The target is a CheW-like domain-containing protein from Deinococcus.

Target sequence: MSDGVVLHWGVGASRFPPLLLPCPRSSLTPSLTPDRPPSVPALLCRSGQARFYLPLSQIERVYPMVHLPAARQEGPRVHLRGETLDVQDTRGWWAQPPAEPEAAQRLIVVTRPRREAWWVDEVGPVADVPDGAPHAVLDGQVLPVVWRP

Starting binder: SLTYAELLEKIEDYAEEWFKKNGKEKEFLKQMKKYRKMAKKMGPYADASYFGMLQLYAQQNGVSYTEHLQ

Predicted complex (target, then binder):
Amino acid sequence: MSDGVVLHWGVGASRFPPLLLPCPRSSLTPSLTPDRPPSVPALLCRSGQARFYLPLSQIERVYPMVHLPAARQEGPRVHLRGETLDVQDTRGWWAQPPAEPEAAQRLIVVTRPRREAWWVDEVGPVADVPDGAPHAVLDGQVLPVVWRP
Amino acid sequence: SLTYAELLEKIEDYAEEWFKKNGKEKEFLKQMKKYRKMAKKMGPYADASYFGMLQLYAQQNGVSYTEHLQ
């Protein structure tokens, strides 16, 4: 039996398949690999120089960056569509230096374990990742997949 | 399938050997010790955080896993 089913190397095409709108038809050969785990859609995100996947099931909405209040000891909060959400600056998860808010950045509203906004520098396309996999491969690089607890 | 712990061990071993071959083993080990301490503060995301920091550091130094992970 080959390597663990989670390790999956992408060679050649670095393009995300935007044509596969939640229809996850990435050339699955019907039924030839009975042990292959199902795939789920995940959003590619970047914070600083770090990239990671965030499963769509965790995402309620993505907003453009807005003005954040002056620094607070408890961290920034943001008002989005009539509610106030704590903001998590995801740069710290990846040992990236802090940065100032910029218009190209995004706030990702996640729902679990609590509703909050994840501040990322960029969102990329959606791609399929194996369900439960701790990583996915993009352009020969191994990226973490952040699963809700 | 691999758990985060199994994948981390495999990735750490490969990275450590690469840095050893390139004369940077002590630097790598010192940096990973720092990252482990930082990751502990991330609660349920600690494993993903450590994995991502390790991968980013290795990538920035030229480590490639495409030929060695099956």
């Amino acid at each position: 039996m080959s390597d663990g089913v989670v390790l999956h190397w992408g060679v050649g095409a670095s393009r995300f398949p935007p044509l596969l709108l939640p229809c996850p038809r990435s050339s699955l050969t019907p039924s030839l690999t009975p042990d292959r785990p199902p795939s789920v859609p995940a959003l590619l995100c970047r914070s600083g120089q770090a990239r990671f996947y965030l499963p769509l099931s965790q995402i309620e909405r993505v907003y453009p960056m807005v003005h954040l209040p002056a620094a607070r000891q408890e961290g920034p909060r943001v008002h989005l569509r009539g509610e106030t959400l704590d903001v998590q600056d995801t740069r710290g998860w990846w040992a990236q230096p802090p940065a100032e808010p910029e218009a190209a950045q995004r706030l990702i509203v996640v729902t679990r374990p609590r509703r909050e906004a994840w501040w990322v520098d960029e969102v990329g396309p959606v791609a399929d990742v194996p369900d439960g996999a701790p990583h996915a491969v993009l352009d020969g690089q191994v990226l973490p997949v952040v699963w809700r607890p | 399938s691999l758990t985060y712990a199994e994948l981390l061990e495999k990735i750490e071993d490969y990275a450590e050997e690469w840095f050893k071959k390139n004369g940077k083993e002590k630097e790598f080990l010192k940096q990973m010790k720092k990252y482990r301490k930082m990751a502990k503060k991330m609660g349920p995301y600690a494993d993903a955080s450590y994995f991502g920091m390790l991968q980013l550091y290795a990538q920035q130094n030229g480590v490639s896993y495409t030929e060695h992970l099956q």

All structures and binding outcomes here are computed predictions, with no affinity measurements behind them.

What happens when the binder's tyrosine 4 goes to lysine and leucine 56 to glycine?

Prediction: Predicted affinity decreases sharply, and the start remains the running best. Tyr4, in helix 1, lies against target Pro134 and hydrogen-bonds to its backbone, while Leu56, in helix 3, meets target Gln49 and Ala50. The variant cannot be placed reliably. Glycine removes a packing side chain and may loosen the helix, but either swap could be responsible.

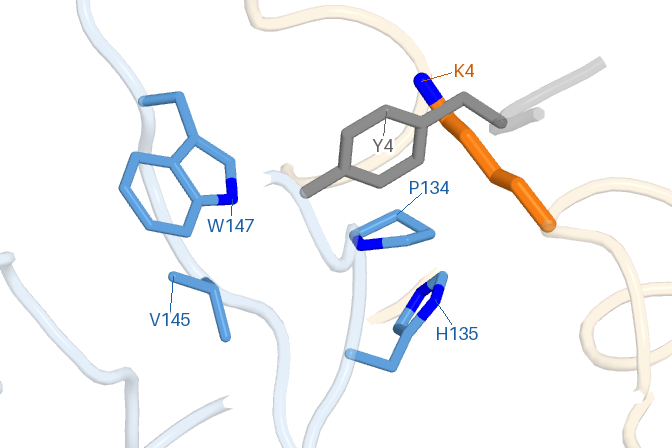
Tyrosine 4 (gray, old) to lysine (orange, new), with target Pro134, His135, Val145 and Trp147 in blue. The close-ups each come from a single predicted structure, whose polar contacts are dashed; some don't hold up in repeat predictions, and the text doesn't count them.

How does the binder fare with leucine 2 to valine and glycine 52 to tryptophan?

Prediction: There is a large decrease in predicted affinity, so neither swap is kept. Leu2, near the chain's start, only grazes target Pro134, and Gly52, in helix 3, brushes target Trp94 and Pro144. No dependable bound structure emerges afterward. Glycine may let the helix approach the target where tryptophan has no room.

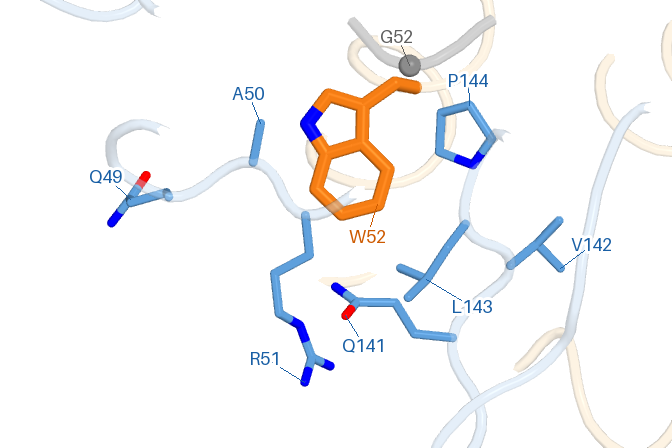
Glycine 52 to tryptophan, amid target Gln49, Ala50, Val142 and Pro144.

What does tyrosine 65 to leucine do in the binder's helix 4?

Prediction: Predicted affinity increases, making this the running best. Tyr65 rests on target Val142, which leucine hardly reaches. However, binder Ser49 now settles against target Trp93, and binder Thr66 against target Gln141. The smaller side chain may allow the surrounding surface to seat more closely.

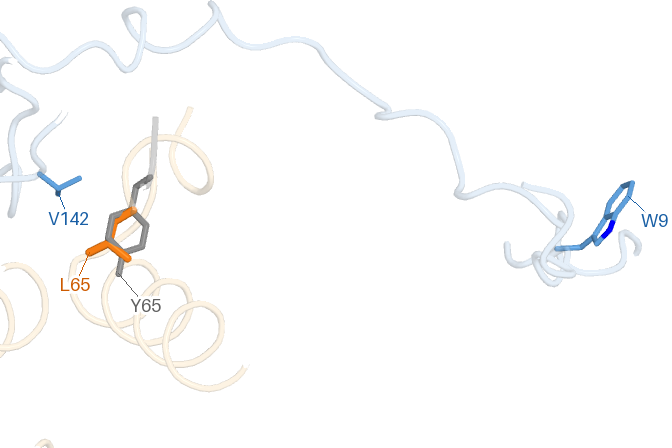
Tyrosine 65 to leucine, with target Trp9 and Val142.

What follows from swapping the binder's serine 49 to arginine?

Prediction: Predicted affinity decreases steeply, and serine stays. Ser49, in helix 3, sits against target Trp93 and hydrogen-bonds to its backbone. With arginine, the binder has no trustworthy placement. A short hydroxyl side chain suits a close approach to a backbone, where a long, charged one probably cannot fit.

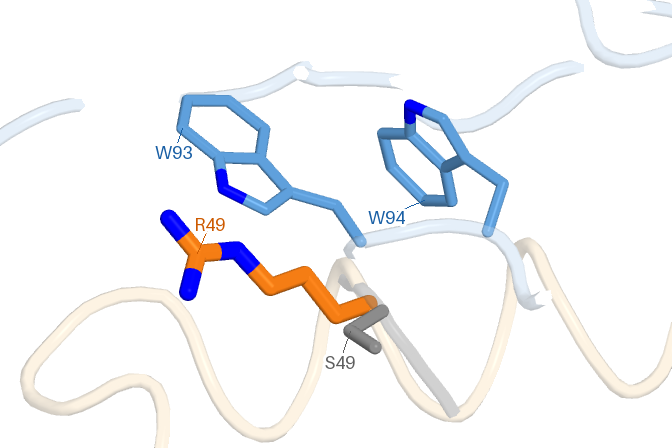
Serine 49 to arginine, beside target Trp93 and Trp94.

What if a round takes the binder's leucine 8 to isoleucine and threonine 66 to alanine?

Prediction: A large increase in predicted affinity carries both into the running best. Position 8, in helix 1, has no lasting target contact with either side chain. Thr66, in helix 4, touches target Val137, Gly140, Gln141 and Val142, and alanine retains Val137 and Gly140. Binder Gln59 gains packing and a backbone hydrogen bond with target Val142, while binder Gln55 moves from Val142 to target Pro144. Less bulk at 66 may help the neighboring helix settle, though the swaps are not tested separately.

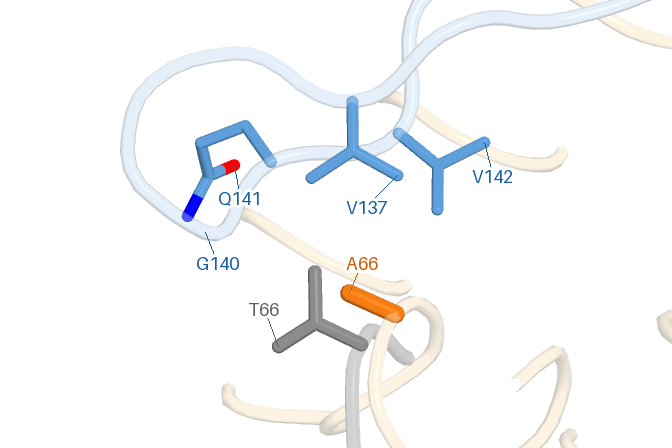
Threonine 66 to alanine, with target Val137, Gly140, Gln141 and Val142.

How does the binder respond to glutamate 12 to aspartate with methionine 53 to proline?

Prediction: The pair greatly decreases predicted affinity and is dropped. Glu12, in helix 1, makes no consistent target contact, whereas Met53, in helix 3, lies on target Trp94 and Ala95. The variant's binding position is uncertain. Proline is the likelier cause, since it lacks the backbone hydrogen that holds a helical turn together.

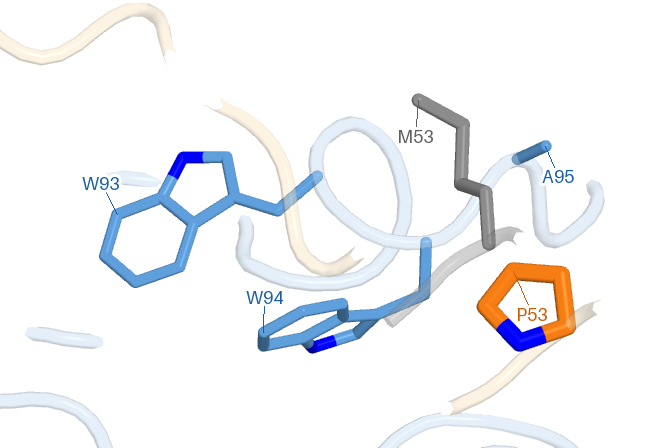
Methionine 53 to proline, overlaid on the earlier design's pose, with target Trp93, Trp94 and Ala95.

What comes of the binder's leucine 7 to arginine and methionine 53 to tyrosine?

Prediction: Predicted affinity decreases heavily, and the running best stands. Leu7, in helix 1, covers target Pro134 and His135, and Met53 covers target Trp94 and Ala95. No convincing complex is modelled for the variant. A charge at 7 or a rigid ring at 53 could each spoil largely nonpolar packing.

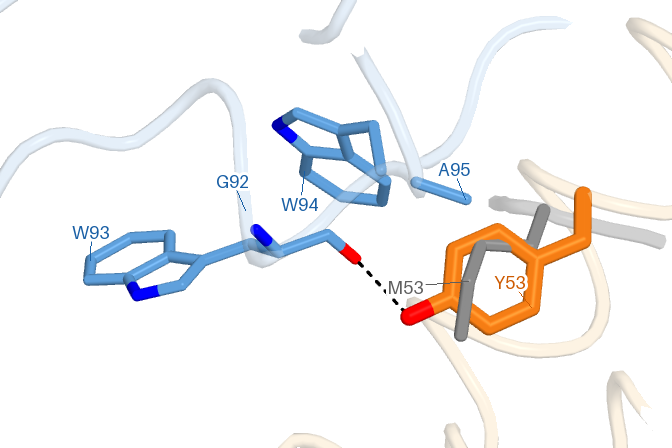
Methionine 53 to tyrosine, near target Gly92, Trp93, Trp94 and Ala95.

What is the effect of the binder's glycine 52 to methionine?

Prediction: The result is a large decrease in predicted affinity, so glycine remains. Where glycine skims target Trp94 and Pro144, methionine presses on both and on target Ala50. The binder shifts: its Tyr4 trades a backbone hydrogen bond with target Val145 for one with Pro134, its Leu7 leaves Pro134, and its Pro44 leaves target Pro149. As with tryptophan, bulk here seems to pry the binder out of position.

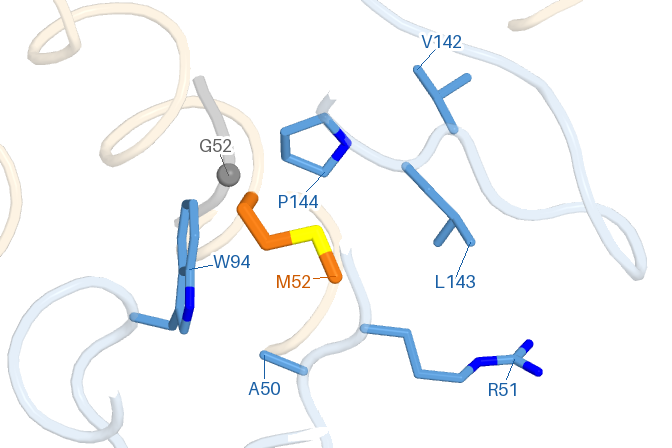
Glycine 52 to methionine, among target Ala50, Trp94, Val142 and Pro144.

And if the binder's serine 49 goes to tyrosine?

Prediction: Predicted affinity decreases by a wide margin, and the swap is discarded. Serine's packing and backbone hydrogen bond with target Trp93 give way to a complex too uncertain to interpret. Tyrosine also has a hydroxyl, but holds it much farther out. Together with arginine, this suggests that size is the constraint.

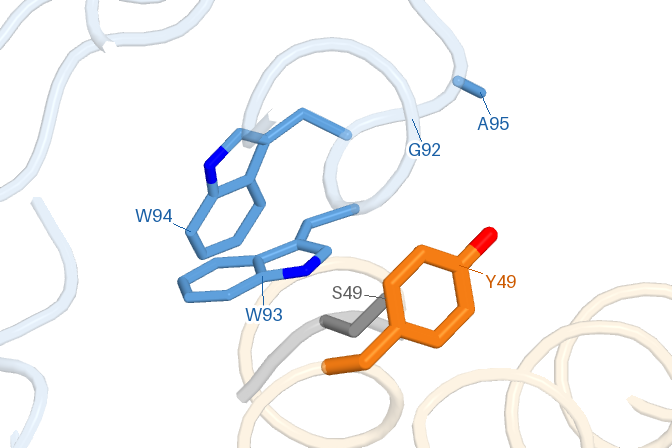
Serine 49 to tyrosine, with target Gly92, Trp93, Trp94 and Ala95.

Where do tyrosine 4 to alanine and glutamine 59 to glutamate leave the binder?

Prediction: Predicted affinity is about the same, and neither swap is adopted. Ala4 only brushes target Pro134 and lacks tyrosine's hydrogen bond to the target Val145 backbone. In helix 3, Glu59 still meets target Gln141 and bonds to the Val142 backbone, but no longer packs against Val142. Binder Gln55 gains packing and a hydrogen bond there, perhaps compensating. Tyr4 appears dispensable, at least in this pairing.

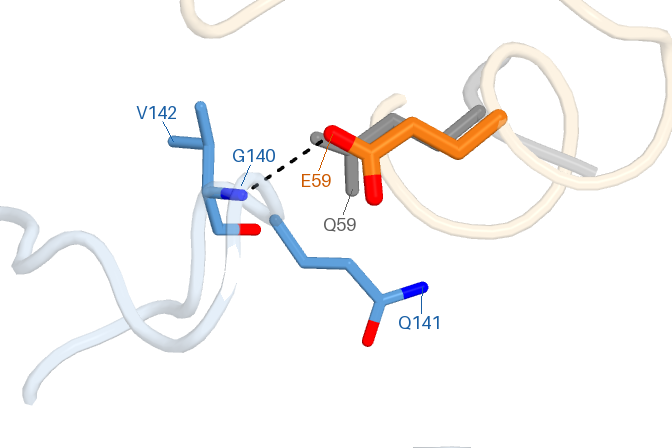
Glutamine 59 to glutamate, beside target Gly140, Gln141 and Val142.

What about serine 1 to leucine, at the binder's tip?

Prediction: Predicted affinity holds roughly level, leaving the running best unchanged. Serine lightly touches target Gly132, Ala133 and Pro134, while leucine sits more firmly on Gly132 and Ala133. Packing from a chain end, which is often mobile, may be worth little.

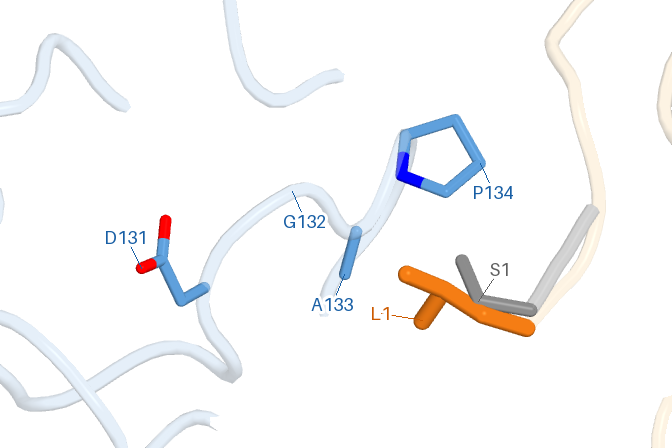
Serine 1 to leucine, near target Asp131, Gly132, Ala133 and Pro134.

How does a round with the binder's threonine 3 to tyrosine and glutamine 59 to methionine turn out?

Prediction: Predicted affinity decreases, and both are set aside. Tyr3, just before helix 1, leans on target Pro134, which threonine only grazes. Met59 stays against target Gln141 but loses the packing and backbone hydrogen bond with target Val142. Binder Leu65 also leaves Val142, while binder Gln55 moves onto it. Losing the polar group at 59 is a plausible cause, given that glutamate is tolerated, but Tyr3 may contribute.

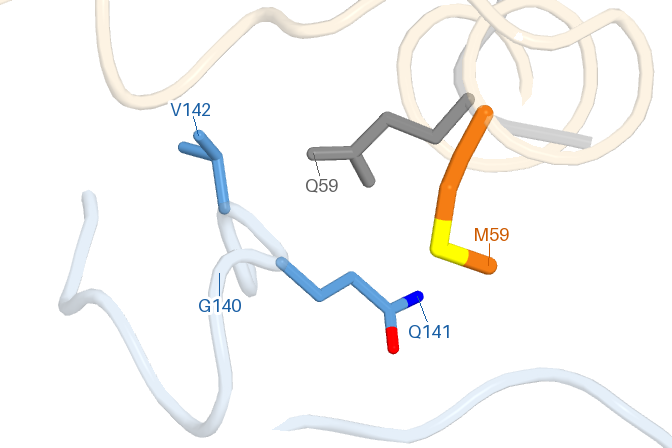
Glutamine 59 to methionine, with target Gly140, Gln141 and Val142.

What do phenylalanine 51 to leucine and serine 64 to asparagine do to the binder?

Prediction: Together they increase predicted affinity and join the running best. Phe51, in helix 3, spans target His135, Val142 and Pro144, whereas leucine keeps only Pro144. Asn64, in a loop, just reaches target Gly140, where serine has no regular contact. Binder Gln55 leaves Pro144, meets target Gln141, and takes over the packing and backbone hydrogen bond at Val142 from binder Gln59. The smaller residue at 51 may permit this rearrangement, although neither swap can be credited alone.

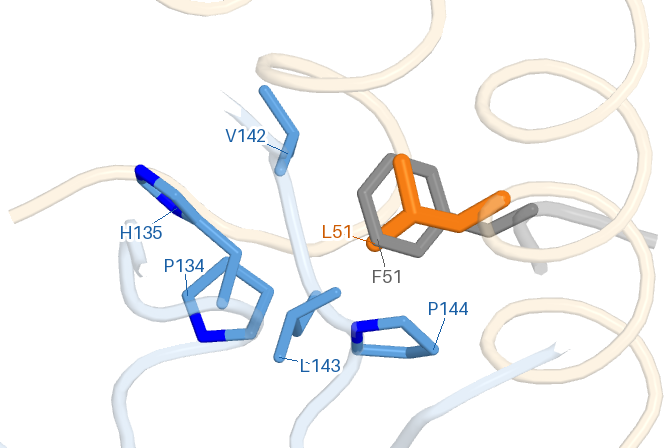
Phenylalanine 51 to leucine, among target His135, Val142 and Pro144.

What results from the binder's threonine 3 to leucine and alanine 66 to serine?

Prediction: Little changes in predicted affinity, so the pair is not retained. Leu3 turns a faint touch on target Pro134 into packing against it and Trp147. Ser66 keeps target Val137 and Gly140 and bonds to the Gly140 backbone, but loses Gln141. Binder Tyr45 gains a hydrogen bond to the target Arg112 backbone, while binder Gln55 loses its bond to target Val142. Such gains and losses may cancel.

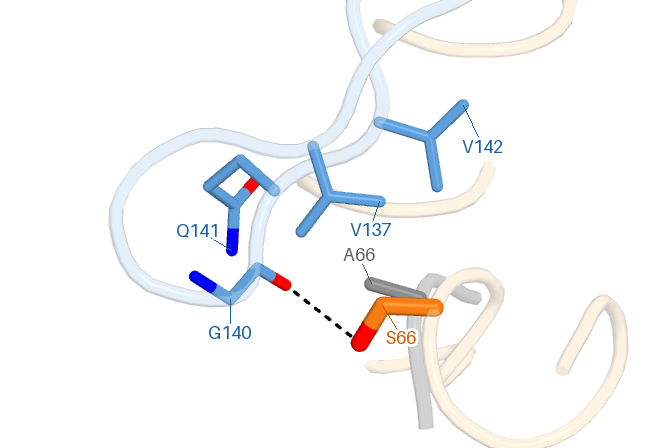
Alanine 66 to serine, with target Val137, Gly140, Gln141 and Val142.

How does the binder take threonine 3 to isoleucine?

Prediction: Predicted affinity is essentially unchanged, and threonine stays. Isoleucine makes fuller contact with target Pro134, as a nonpolar side chain can against a proline ring. With leucine and tyrosine also bringing no gain in their rounds, extra packing here seems to offer little.

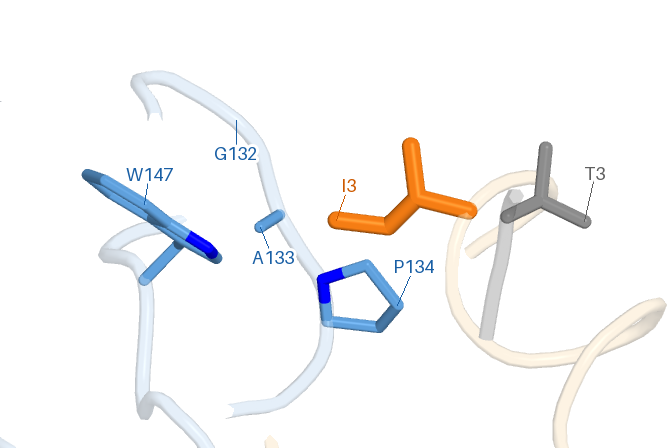
Threonine 3 to isoleucine, near target Gly132, Ala133, Pro134 and Trp147.

What happens with glutamine 55 to tyrosine in the binder's helix 3?

Prediction: There is no clear change in predicted affinity, and the running best keeps glutamine. Gln55 lies on target Gln141 and Val142 and bonds to the Val142 backbone. Tyrosine instead lies on target His135 and Val142 and bonds to His135. Binder Gln59 switches its hydrogen bond from target Gln141 to the Val142 backbone, which may make the exchange an even one.

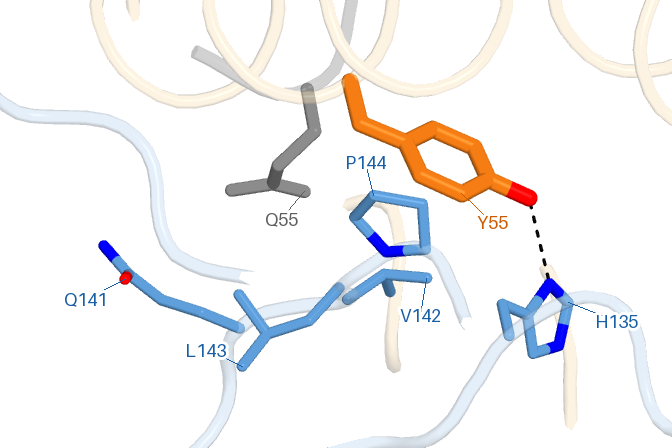
Glutamine 55 to tyrosine, with target His135, Gln141, Val142 and Pro144.

Which design comes out best overall?

It carries leucine 8 to isoleucine, phenylalanine 51 to leucine, serine 64 to asparagine, tyrosine 65 to leucine and threonine 66 to alanine. Its predicted affinity is far above that of the start, and its interface is modelled with confidence.

Its sequence: SLTYAELIEKIEDYAEEWFKKNGKEKEFLKQMKKYRKMAKKMGPYADASYLGMLQLYAQQNGVNLAEHLQ

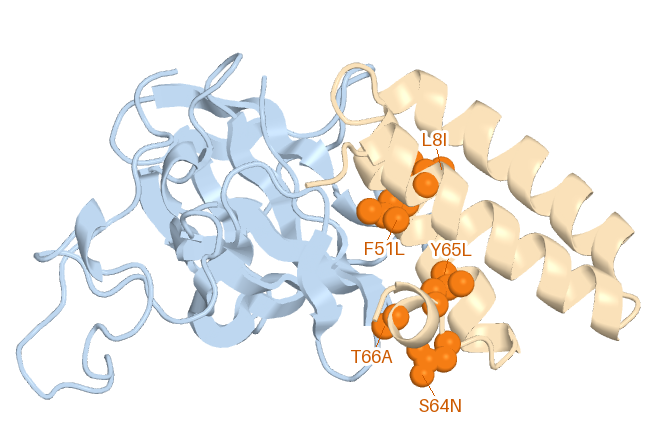
The whole complex, with the target pale blue, the binder pale orange and side chains that differ from the start as orange spheres.

What does this target want from a binder?

The predictions favor small side chains where helix 3 comes close: Ser49, bonded to the target Trp93 backbone, and Gly52, facing target Trp94 and Pro144. They also favor modest bulk along target Val137 to Pro144, with leucine at binder positions 51 and 65 and alanine at 66, though only Leu65 is tested alone. Polar side chains at 55 and 59 appear useful, with either able to bond to the target Val142 backbone.

Largely nonpolar packing surrounds these positions. Binder Tyr4 and Leu7 meet target Pro134, binder Met53 meets target Trp94 and Ala95, and binder Leu56 meets target Gln49 and Ala50. These are varied only in paired swaps, so their individual needs are less certain. Untested contacts include binder Met42 on target Trp93, binder Tyr45 on target Trp118 and Arg148, and binder Leu69 on target His135 and Val142.

The predictions argue most clearly against bulk at 49 and 52. More tentatively, they disfavor proline or tyrosine at 53, arginine at 7, glycine at 56 and methionine at 59. Added packing at 1 and 3 brings no predicted benefit, so a close overall fit appears to matter more than extra contact.